Q: A glutamine sits on a helix in the site this antibody Fv faces, on an ABM domain-containing protein from the Bacteroidota/Chlorobiota group.

The target sequence is: MLIRIVRLTLEPARVAEFLRLFQESEDQIRAMPGCRFLELWQDADQPHVYCTHSHWDSADALNAYRRSALFGQVWPATKVLFAAPPVAFSVRPAVLPPAPGQI

The starting Fv is: VH: EVQLVQSGAEVKKPGASVKVSCKASGYTSTLAFIHWVRQAPGQGLEWIGGIFVLLGIAKYRQKFQGRVTMTADTSTSTVYMELSSLRSEDTAVYYCARQYYDPGSGNNQRALDVWGQGTLVTVSS VL: DVQVTQSPSSLSASVGDRVTITCRSSQSDPDEFDIIYTSWYLHKPGKAPQLLIYEASNRASGVPDRFSGSGSGTDFTLTISSLQPEDFATYYCMQLLDFLVTFGQGTKVEIK

Here is the predicted structure of the unmutated complex.
Amino acid sequence: MLIRIVRLTLEPARVAEFLRLFQESEDQIRAMPGCRFLELWQDADQPHVYCTHSHWDSADALNAYRRSALFGQVWPATKVLFAAPPVAFSVRPAVLPPAPGQI
Amino acid sequence: EVQLVQSGAEVKKPGASVKVSCKASGYTSTLAFIHWVRQAPGQGLEWIGGIFVLLGIAKYRQKFQGRVTMTADTSTSTVYMELSSLRSEDTAVYYCARQYYDPGSGNNQRALDVWGQGTLVTVSS
Amino acid sequence: DVQVTQSPSSLSASVGDRVTITCRSSQSDPDEFDIIYTSWYLHKPGKAPQLLIYEASNRASGVPDRFSGSGSGTDFTLTISSLQPEDFATYYCMQLLDFLVTFGQGTKVEIK
């Protein structure tokens, strides 16, 4: 499983446009092959800052989404709404060693 | 069947404006881009600009900045292109073309898959 | 902005000939979010342009097998394996980045 976080800093006056675009597209993104989860987060202090949080079966599934028809329609329009460049990264759940003194 | 139907031919004088409409039939999706492309006599295809229909967000080729405005009316499935301060070199056939995501189709969102019939705009004294 | 150079600007050919048209862009994909897509169009006088090839190599619906596209990076090719009478037209490559569109100057395919 691959976890994808994308932080979006929007022009404050354009937040409503972003939310409308996400609302119109979110079910289609969830339906992409290998997408297991999608959620939108708002920054606790900055109402114009959002994160998408998504889960993908693999890096290949995420890359197939980024090359998809859907991404090619939604992302260019979303970029116009930015006040700053997006920040994106991918992670996996960490494997922790057993706690000391447990079996 | 998806079609783009454009408004009829226009004859204008230099310095005037023209507004061409492009109506989509057979669907009402707002996730589409509509692009405007022209061909002047003896010239190739020239992109003018495009508009994302849902939000009315437009971008224009730099050459046309300040002279072109694109708008969308989602209630009528119609996009408009207005070109102002017309000159004789603006004489051309103007096409609208769709860049569209269809969940049931994989072959029409990364290109201009449906084109309007063209609108001849003639600029003459 | 992407600049696109198409070659040749014109050619003369006979029915049955193999025809090759090239398209070169000034750049490849800028980053992981921005991908350049190449497509090919046929245009005849008095008619709207017609999509032939999308995403460099995929034939659009209803396009005959004699049309094929190839290429990656900055160099792309349209091939017509056996030219037919209806194929005498002007061909354009187009590159899409975001929703910015750039056409090549066109290649006129004329009957010899």

With each chain numbered sequentially, how do the two meet?

A: Every structure and binding effect here is computed, not measured. That glutamine, target Q73, lies against heavy-chain F33. CDR-H2 covers target L21, A77 and V80, CDR-H3 meets target R67 to G72, and acidic light-chain residues pair with target R4, R66 and K79. Each mutant is compared with the parent, the best design so far.

Q: What does heavy-chain Y101→F do in CDR-H3?

A: It ranks about level with the parent. Both rings rest on target A69 and L70, and phenylalanine also reaches Q73, so the hydroxyl seems dispensable.

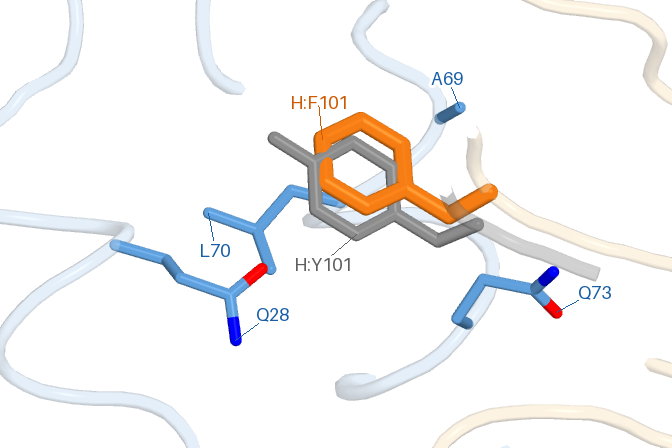
Heavy-chain Y101→F near target A69, L70 and Q73, with the old side chain gray, the new one orange and target residues blue. Each close-up shows one of several predicted models, with close polar atoms joined by dashes; only those that persist from model to model count as bonds in the text.

Q: And heavy-chain Q109→M, in the same loop?

A: Predicted binding hardly changes. Glutamine lies against target A69, whereas methionine only grazes it, and light-chain E32 loses its salt bridge to target R66. The parent stays.

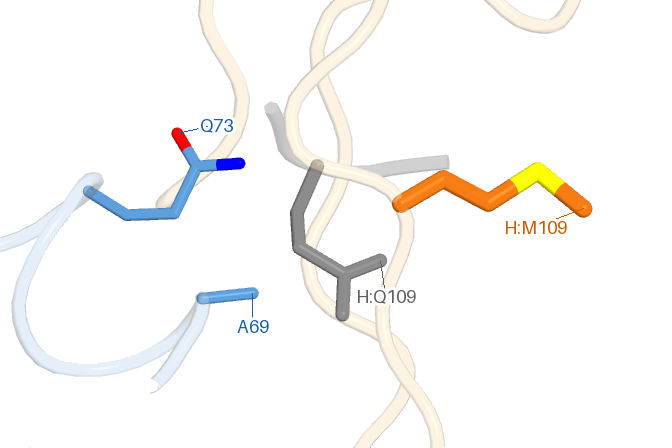
Heavy-chain Q109→M beside target A69 and Q73.

Q: What about heavy-chain Y100→G, also in CDR-H3?

A: This is predicted to boost binding greatly, and the mutant becomes the parent. Neither residue does more than brush target Q73, though heavy-chain N108 gains contact with target A69. The contacts hardly explain so large a gain; perhaps glycine relieves crowding or lets the loop bend differently.

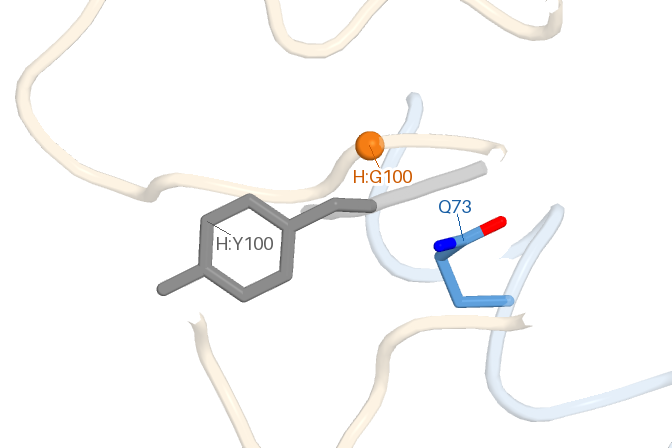
Heavy-chain Y100→G near target Q73.

Q: How does heavy-chain F33→S fare in CDR-H1?

A: It ranks worse. Serine hydrogen-bonds to target Q73 in place of the ring's packing, while heavy-chain L31 and Q99 lose their hydrogen bonds to that residue. A small polar group apparently cannot replace the ring's broad surface.

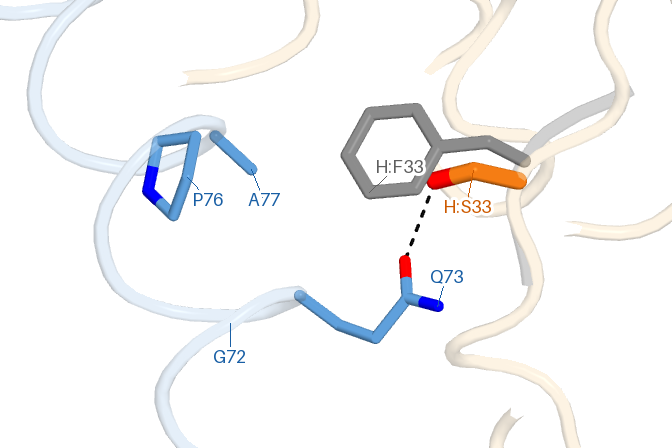
Heavy-chain F33→S with target Q73, P76 and A77.

Q: And nearby heavy-chain L31→T?

A: The mutant is expected to be a far weaker binder. In the parent, the leucine's backbone hydrogen-bonds to target Q73. With threonine, no reliable arrangement of the complex emerges, so contacts cannot explain the drop. A shorter, beta-branched side chain might distort the loop.

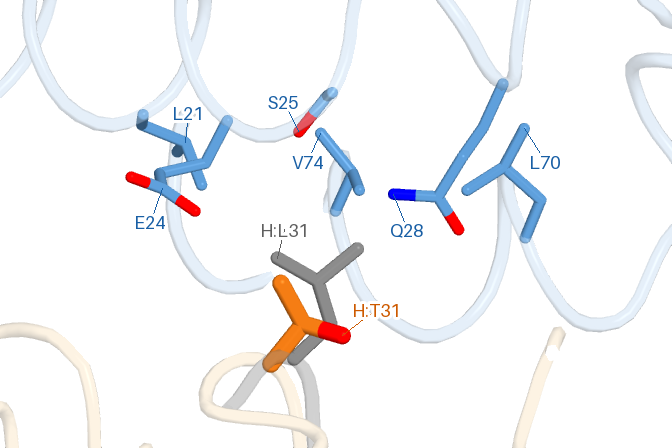
Heavy-chain L31→T among target L21, E24, S25 and V74.

Q: What happens with heavy-chain F33→W?

A: It ranks better and is carried forward. Phenylalanine contacts only target Q73, while tryptophan spreads across Q73, P76 and A77 and adds hydrogen bonding, including to the Q73 backbone. The larger ring and its NH donor plausibly outweigh the hydrogen bonds that heavy-chain L31 and Q99 lose.

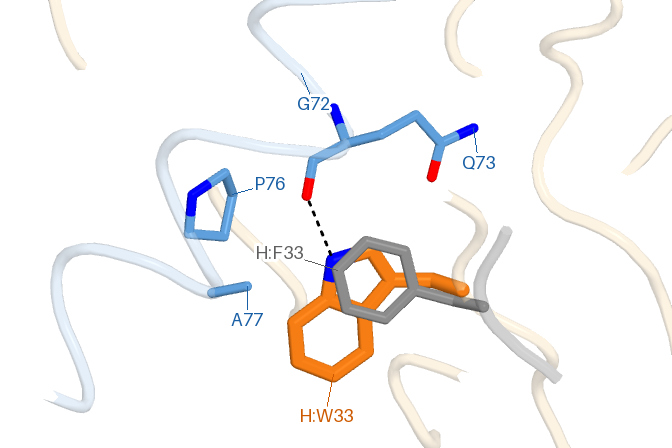
Heavy-chain F33→W with target Q73, P76 and A77.

Q: How about heavy-chain F52→T, in CDR-H2?

A: It is predicted to diminish binding sharply. The ring nestles against target L21, Q73 and A77, whereas threonine scarcely reaches A77. Heavy-chain W33, Q99 and G100 also lose contacts with target Q73, suggesting that the ring both covers a nonpolar patch and steadies its neighbors.

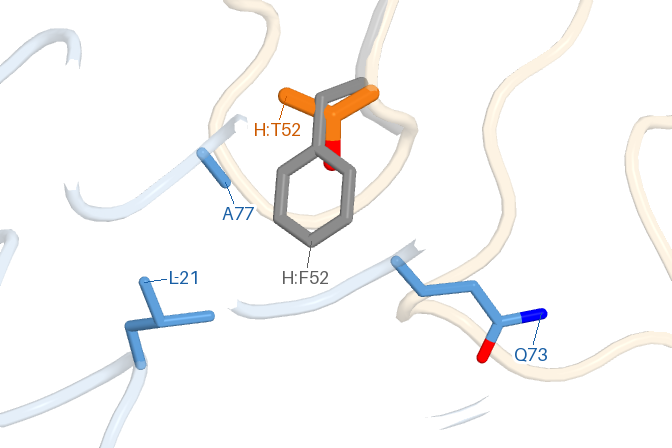
Heavy-chain F52→T facing target L21, Q73 and A77.

Q: What if heavy-chain W33→Y comes together with heavy-chain R110→N in CDR-H3?

A: The pair ranks worse. Tyrosine hydrogen-bonds to the target backbone at Q73 and A77 but lacks tryptophan's packing against P76 and A77. Asparagine bonds to the backbone of target R67 and S68, where arginine bonds to R66 and S68 and touches G72. This mutant alone cannot separate the two effects.

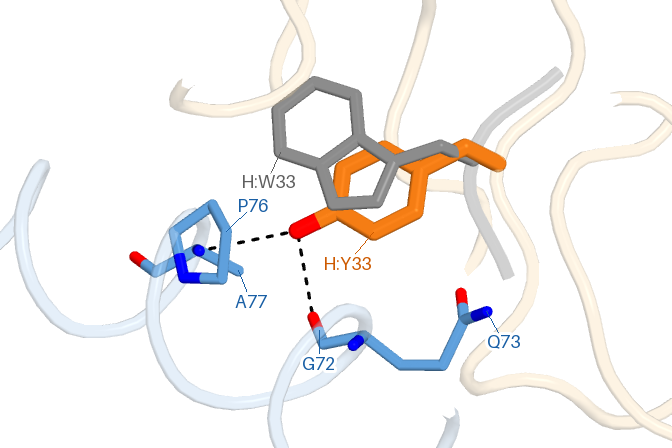
Heavy-chain W33→Y with target Q73, P76 and A77.

Q: And heavy-chain R110→N by itself?

A: Expected binding is about the same, so the parent stays. Arginine's contacts give way to a hydrogen bond with the target R67 backbone, which light-chain Y37 now engages too. This points to W33→Y as the likely cost in the pair.

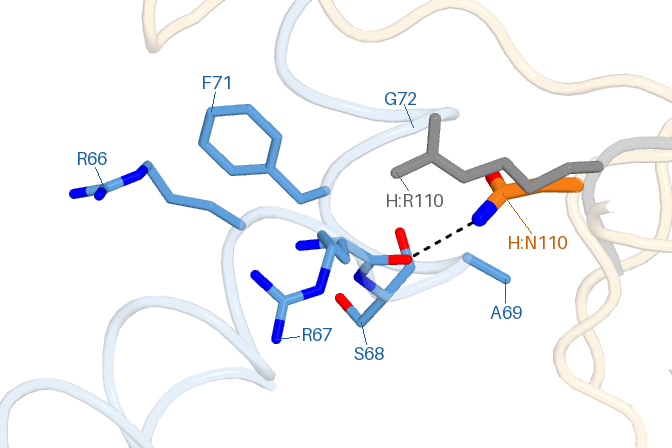
Heavy-chain R110→N along target R66, R67, S68 and G72.

Q: What does light-chain F99→T do in CDR-L3?

A: The ranking barely moves. Phenylalanine only skims target P76 in this parent, and threonine sits more closely against it, while heavy-chain contacts with target V74 and V80 drop away. The ring seems optional.

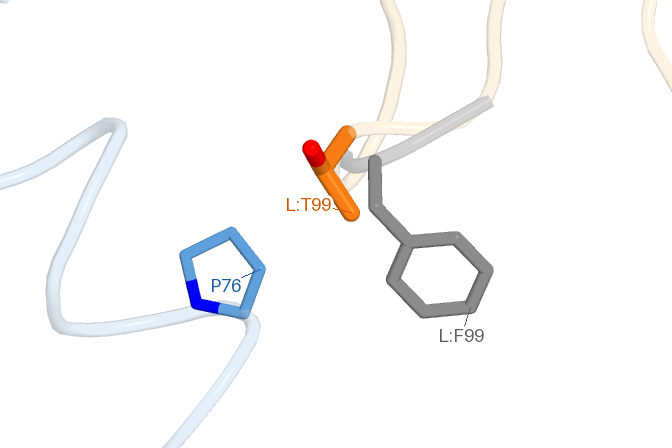
Light-chain F99→T beside target P76.

Q: How do heavy-chain Q99→N and R110→N do together in CDR-H3?

A: This mutant is expected to be a stronger binder and becomes the parent. Heavy-chain N99 offers target Q73 a side-chain hydrogen bond, replacing glutamine's backbone bond and packing. Heavy-chain N110 and light-chain Y37 again bond to the target R67 backbone, though some hydrogen bonds to target Q73 and Q28 disappear. Since R110→N alone is neutral, the shorter amide at 99 probably matters, alone or in combination.

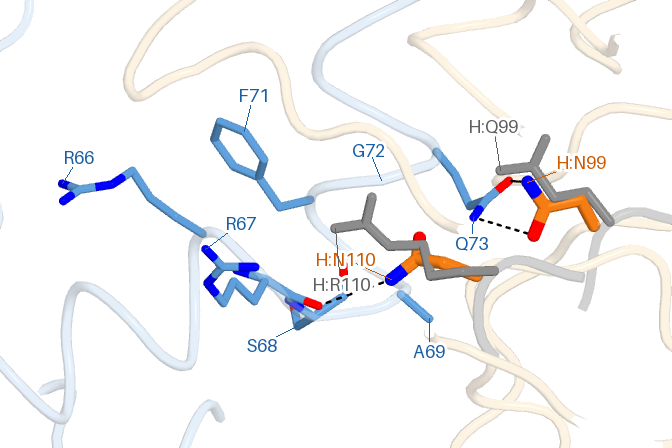
Heavy-chain Q99→N and R110→N with target R66, R67, S68 and Q73.

Q: What about light-chain D29→E, in CDR-L1?

A: It ranks much like the parent. Aspartate only grazes target R67, and glutamate finds no lasting partner. The loop gains backbone hydrogen bonds elsewhere but loses the contact between light-chain I35 and target R67.

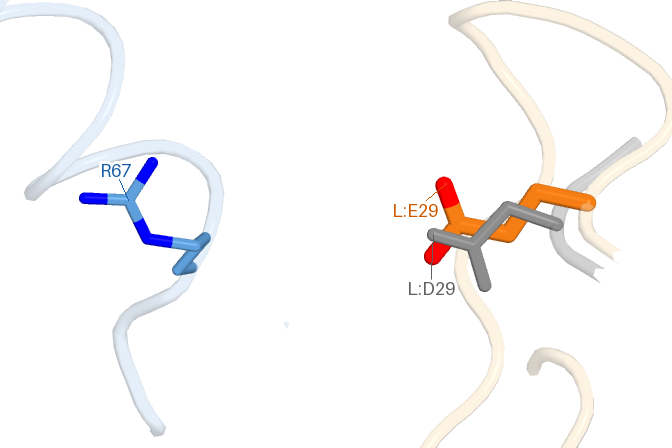
Light-chain D29→E near target R67.

Q: And heavy-chain S29→G, in CDR-H1?

A: No real change in binding is predicted, which fits a position where neither residue holds a steady contact with the target.

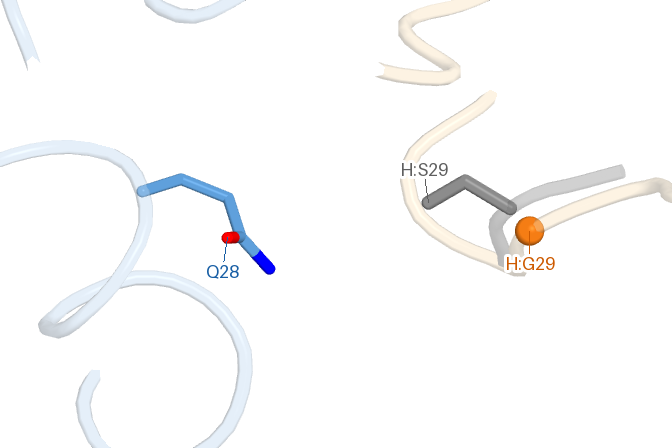
Heavy-chain S29→G near target Q28.

Q: What comes of heavy-chain L54→M, in CDR-H2?

A: The two rank alike. Both side chains lean on target L21 and E24, and methionine extends to R20 as well. Either nonpolar residue seems adequate against this helix.

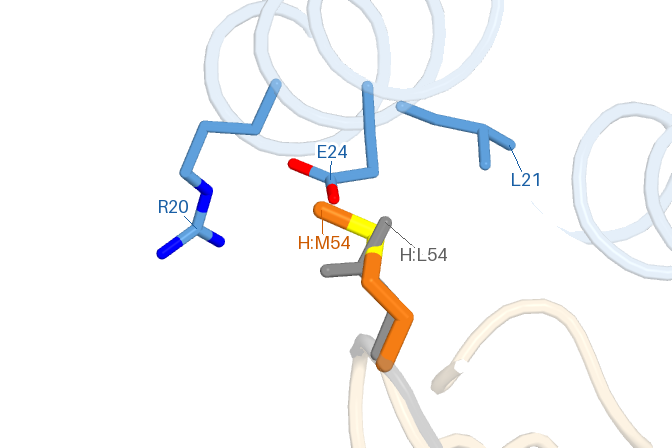
Heavy-chain L54→M against target R20, L21 and E24.

Q: How does light-chain D98→L fare in CDR-L3?

A: Predicted binding holds steady. Leucine keeps the contact with target P76 and trades the salt bridge to K79 for packing against that lysine. Light-chain D34 also pairs with target K79, which may make this charge expendable.

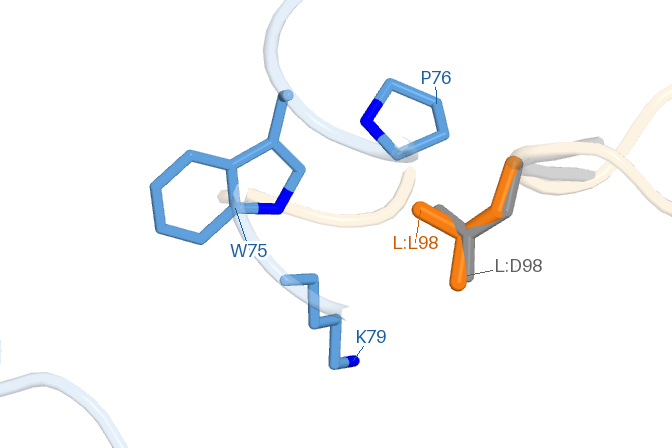
Light-chain D98→L with target W75, P76 and K79.

Q: And heavy-chain Q109→V?

A: It is expected to bind about as well as the parent. Glutamine now only brushes target A69, and valine makes similarly faint contact with A69 and Q73, so the position looks peripheral.

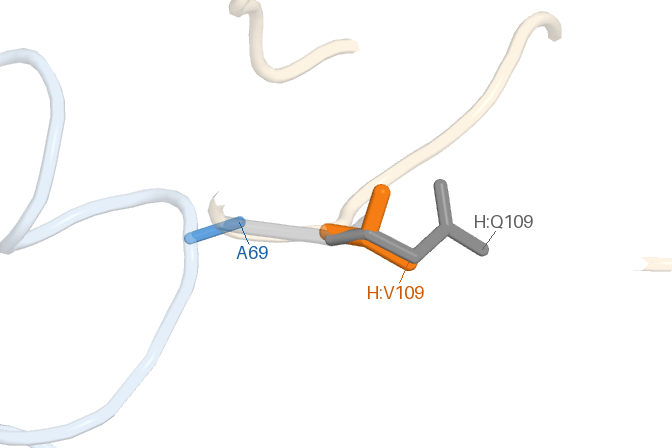
Heavy-chain Q109→V beside target A69.

Q: What does light-chain F33→V do in CDR-L1?

A: The rank is essentially unchanged. Phenylalanine covers target W75, P86 and A88, whereas valine just skims R66, and light-chain E32 loses its salt bridge to target R4. The contacts do not explain why these losses are tolerated.

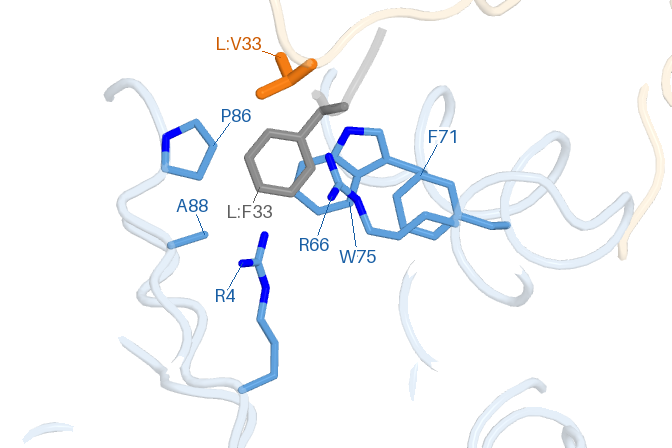
Light-chain F33→V among target R4, R66, W75, P86 and A88.

Q: And heavy-chain W33→L?

A: That is predicted to diminish binding. Leucine still touches target Q73 but gives up the bond to its backbone and the packing against P76 and A77. New hydrogen bonds elsewhere in the heavy chain apparently do not compensate.

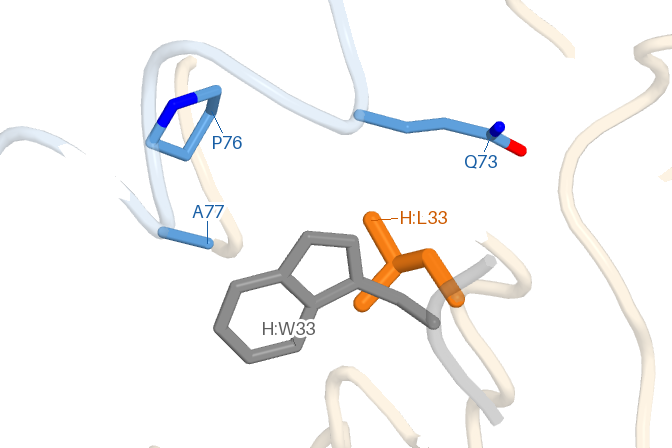
Heavy-chain W33→L with target Q73, P76 and A77.

Q: Which design ranks best overall?

A: The one carrying heavy-chain F33→W, Q99→N, Y100→G and R110→N. It ranks far better than the start, and its interface is predicted with confidence.

Its sequence is: VH: EVQLVQSGAEVKKPGASVKVSCKASGYTSTLAWIHWVRQAPGQGLEWIGGIFVLLGIAKYRQKFQGRVTMTADTSTSTVYMELSSLRSEDTAVYYCARNGYDPGSGNNQNALDVWGQGTLVTVSS VL: DVQVTQSPSSLSASVGDRVTITCRSSQSDPDEFDIIYTSWYLHKPGKAPQLLIYEASNRASGVPDRFSGSGSGTDFTLTISSLQPEDFATYYCMQLLDFLVTFGQGTKVEIK

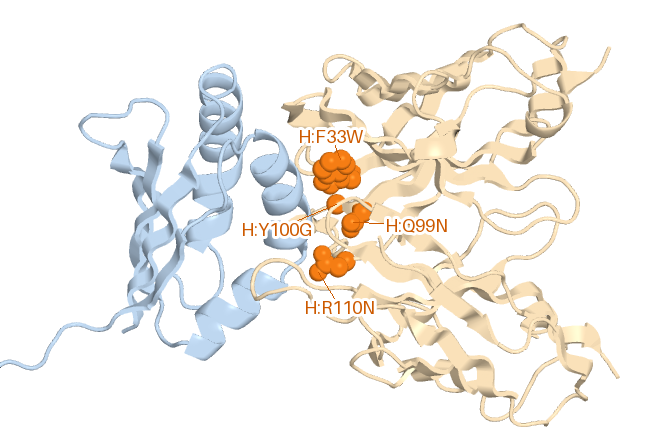
The whole final complex, with the target pale blue, the binder pale orange and side chains that differ from the start as orange spheres.

Q: So what does this target want from a binder?

A: The predictions favor aromatic cover around target Q73. Tryptophan does best at heavy-chain 33, reaching target P76 and A77 while bonding to the Q73 backbone, and phenylalanine at heavy-chain 52 spans target L21, Q73 and A77. In CDR-H3 they favor glycine over tyrosine at 100, and asparagines together at 99 and 110, bonding to target Q73 and the R67 backbone.

They argue against smaller side chains at heavy-chain 33, even ones that hydrogen-bond, and against threonine in place of heavy-chain L31 or F52. The acidic light-chain residues complement target R4, R66 and K79, yet no single salt bridge appears essential. The light-chain mutations, like those at heavy-chain 29, 54, 101 and 109, leave predicted binding about where it is.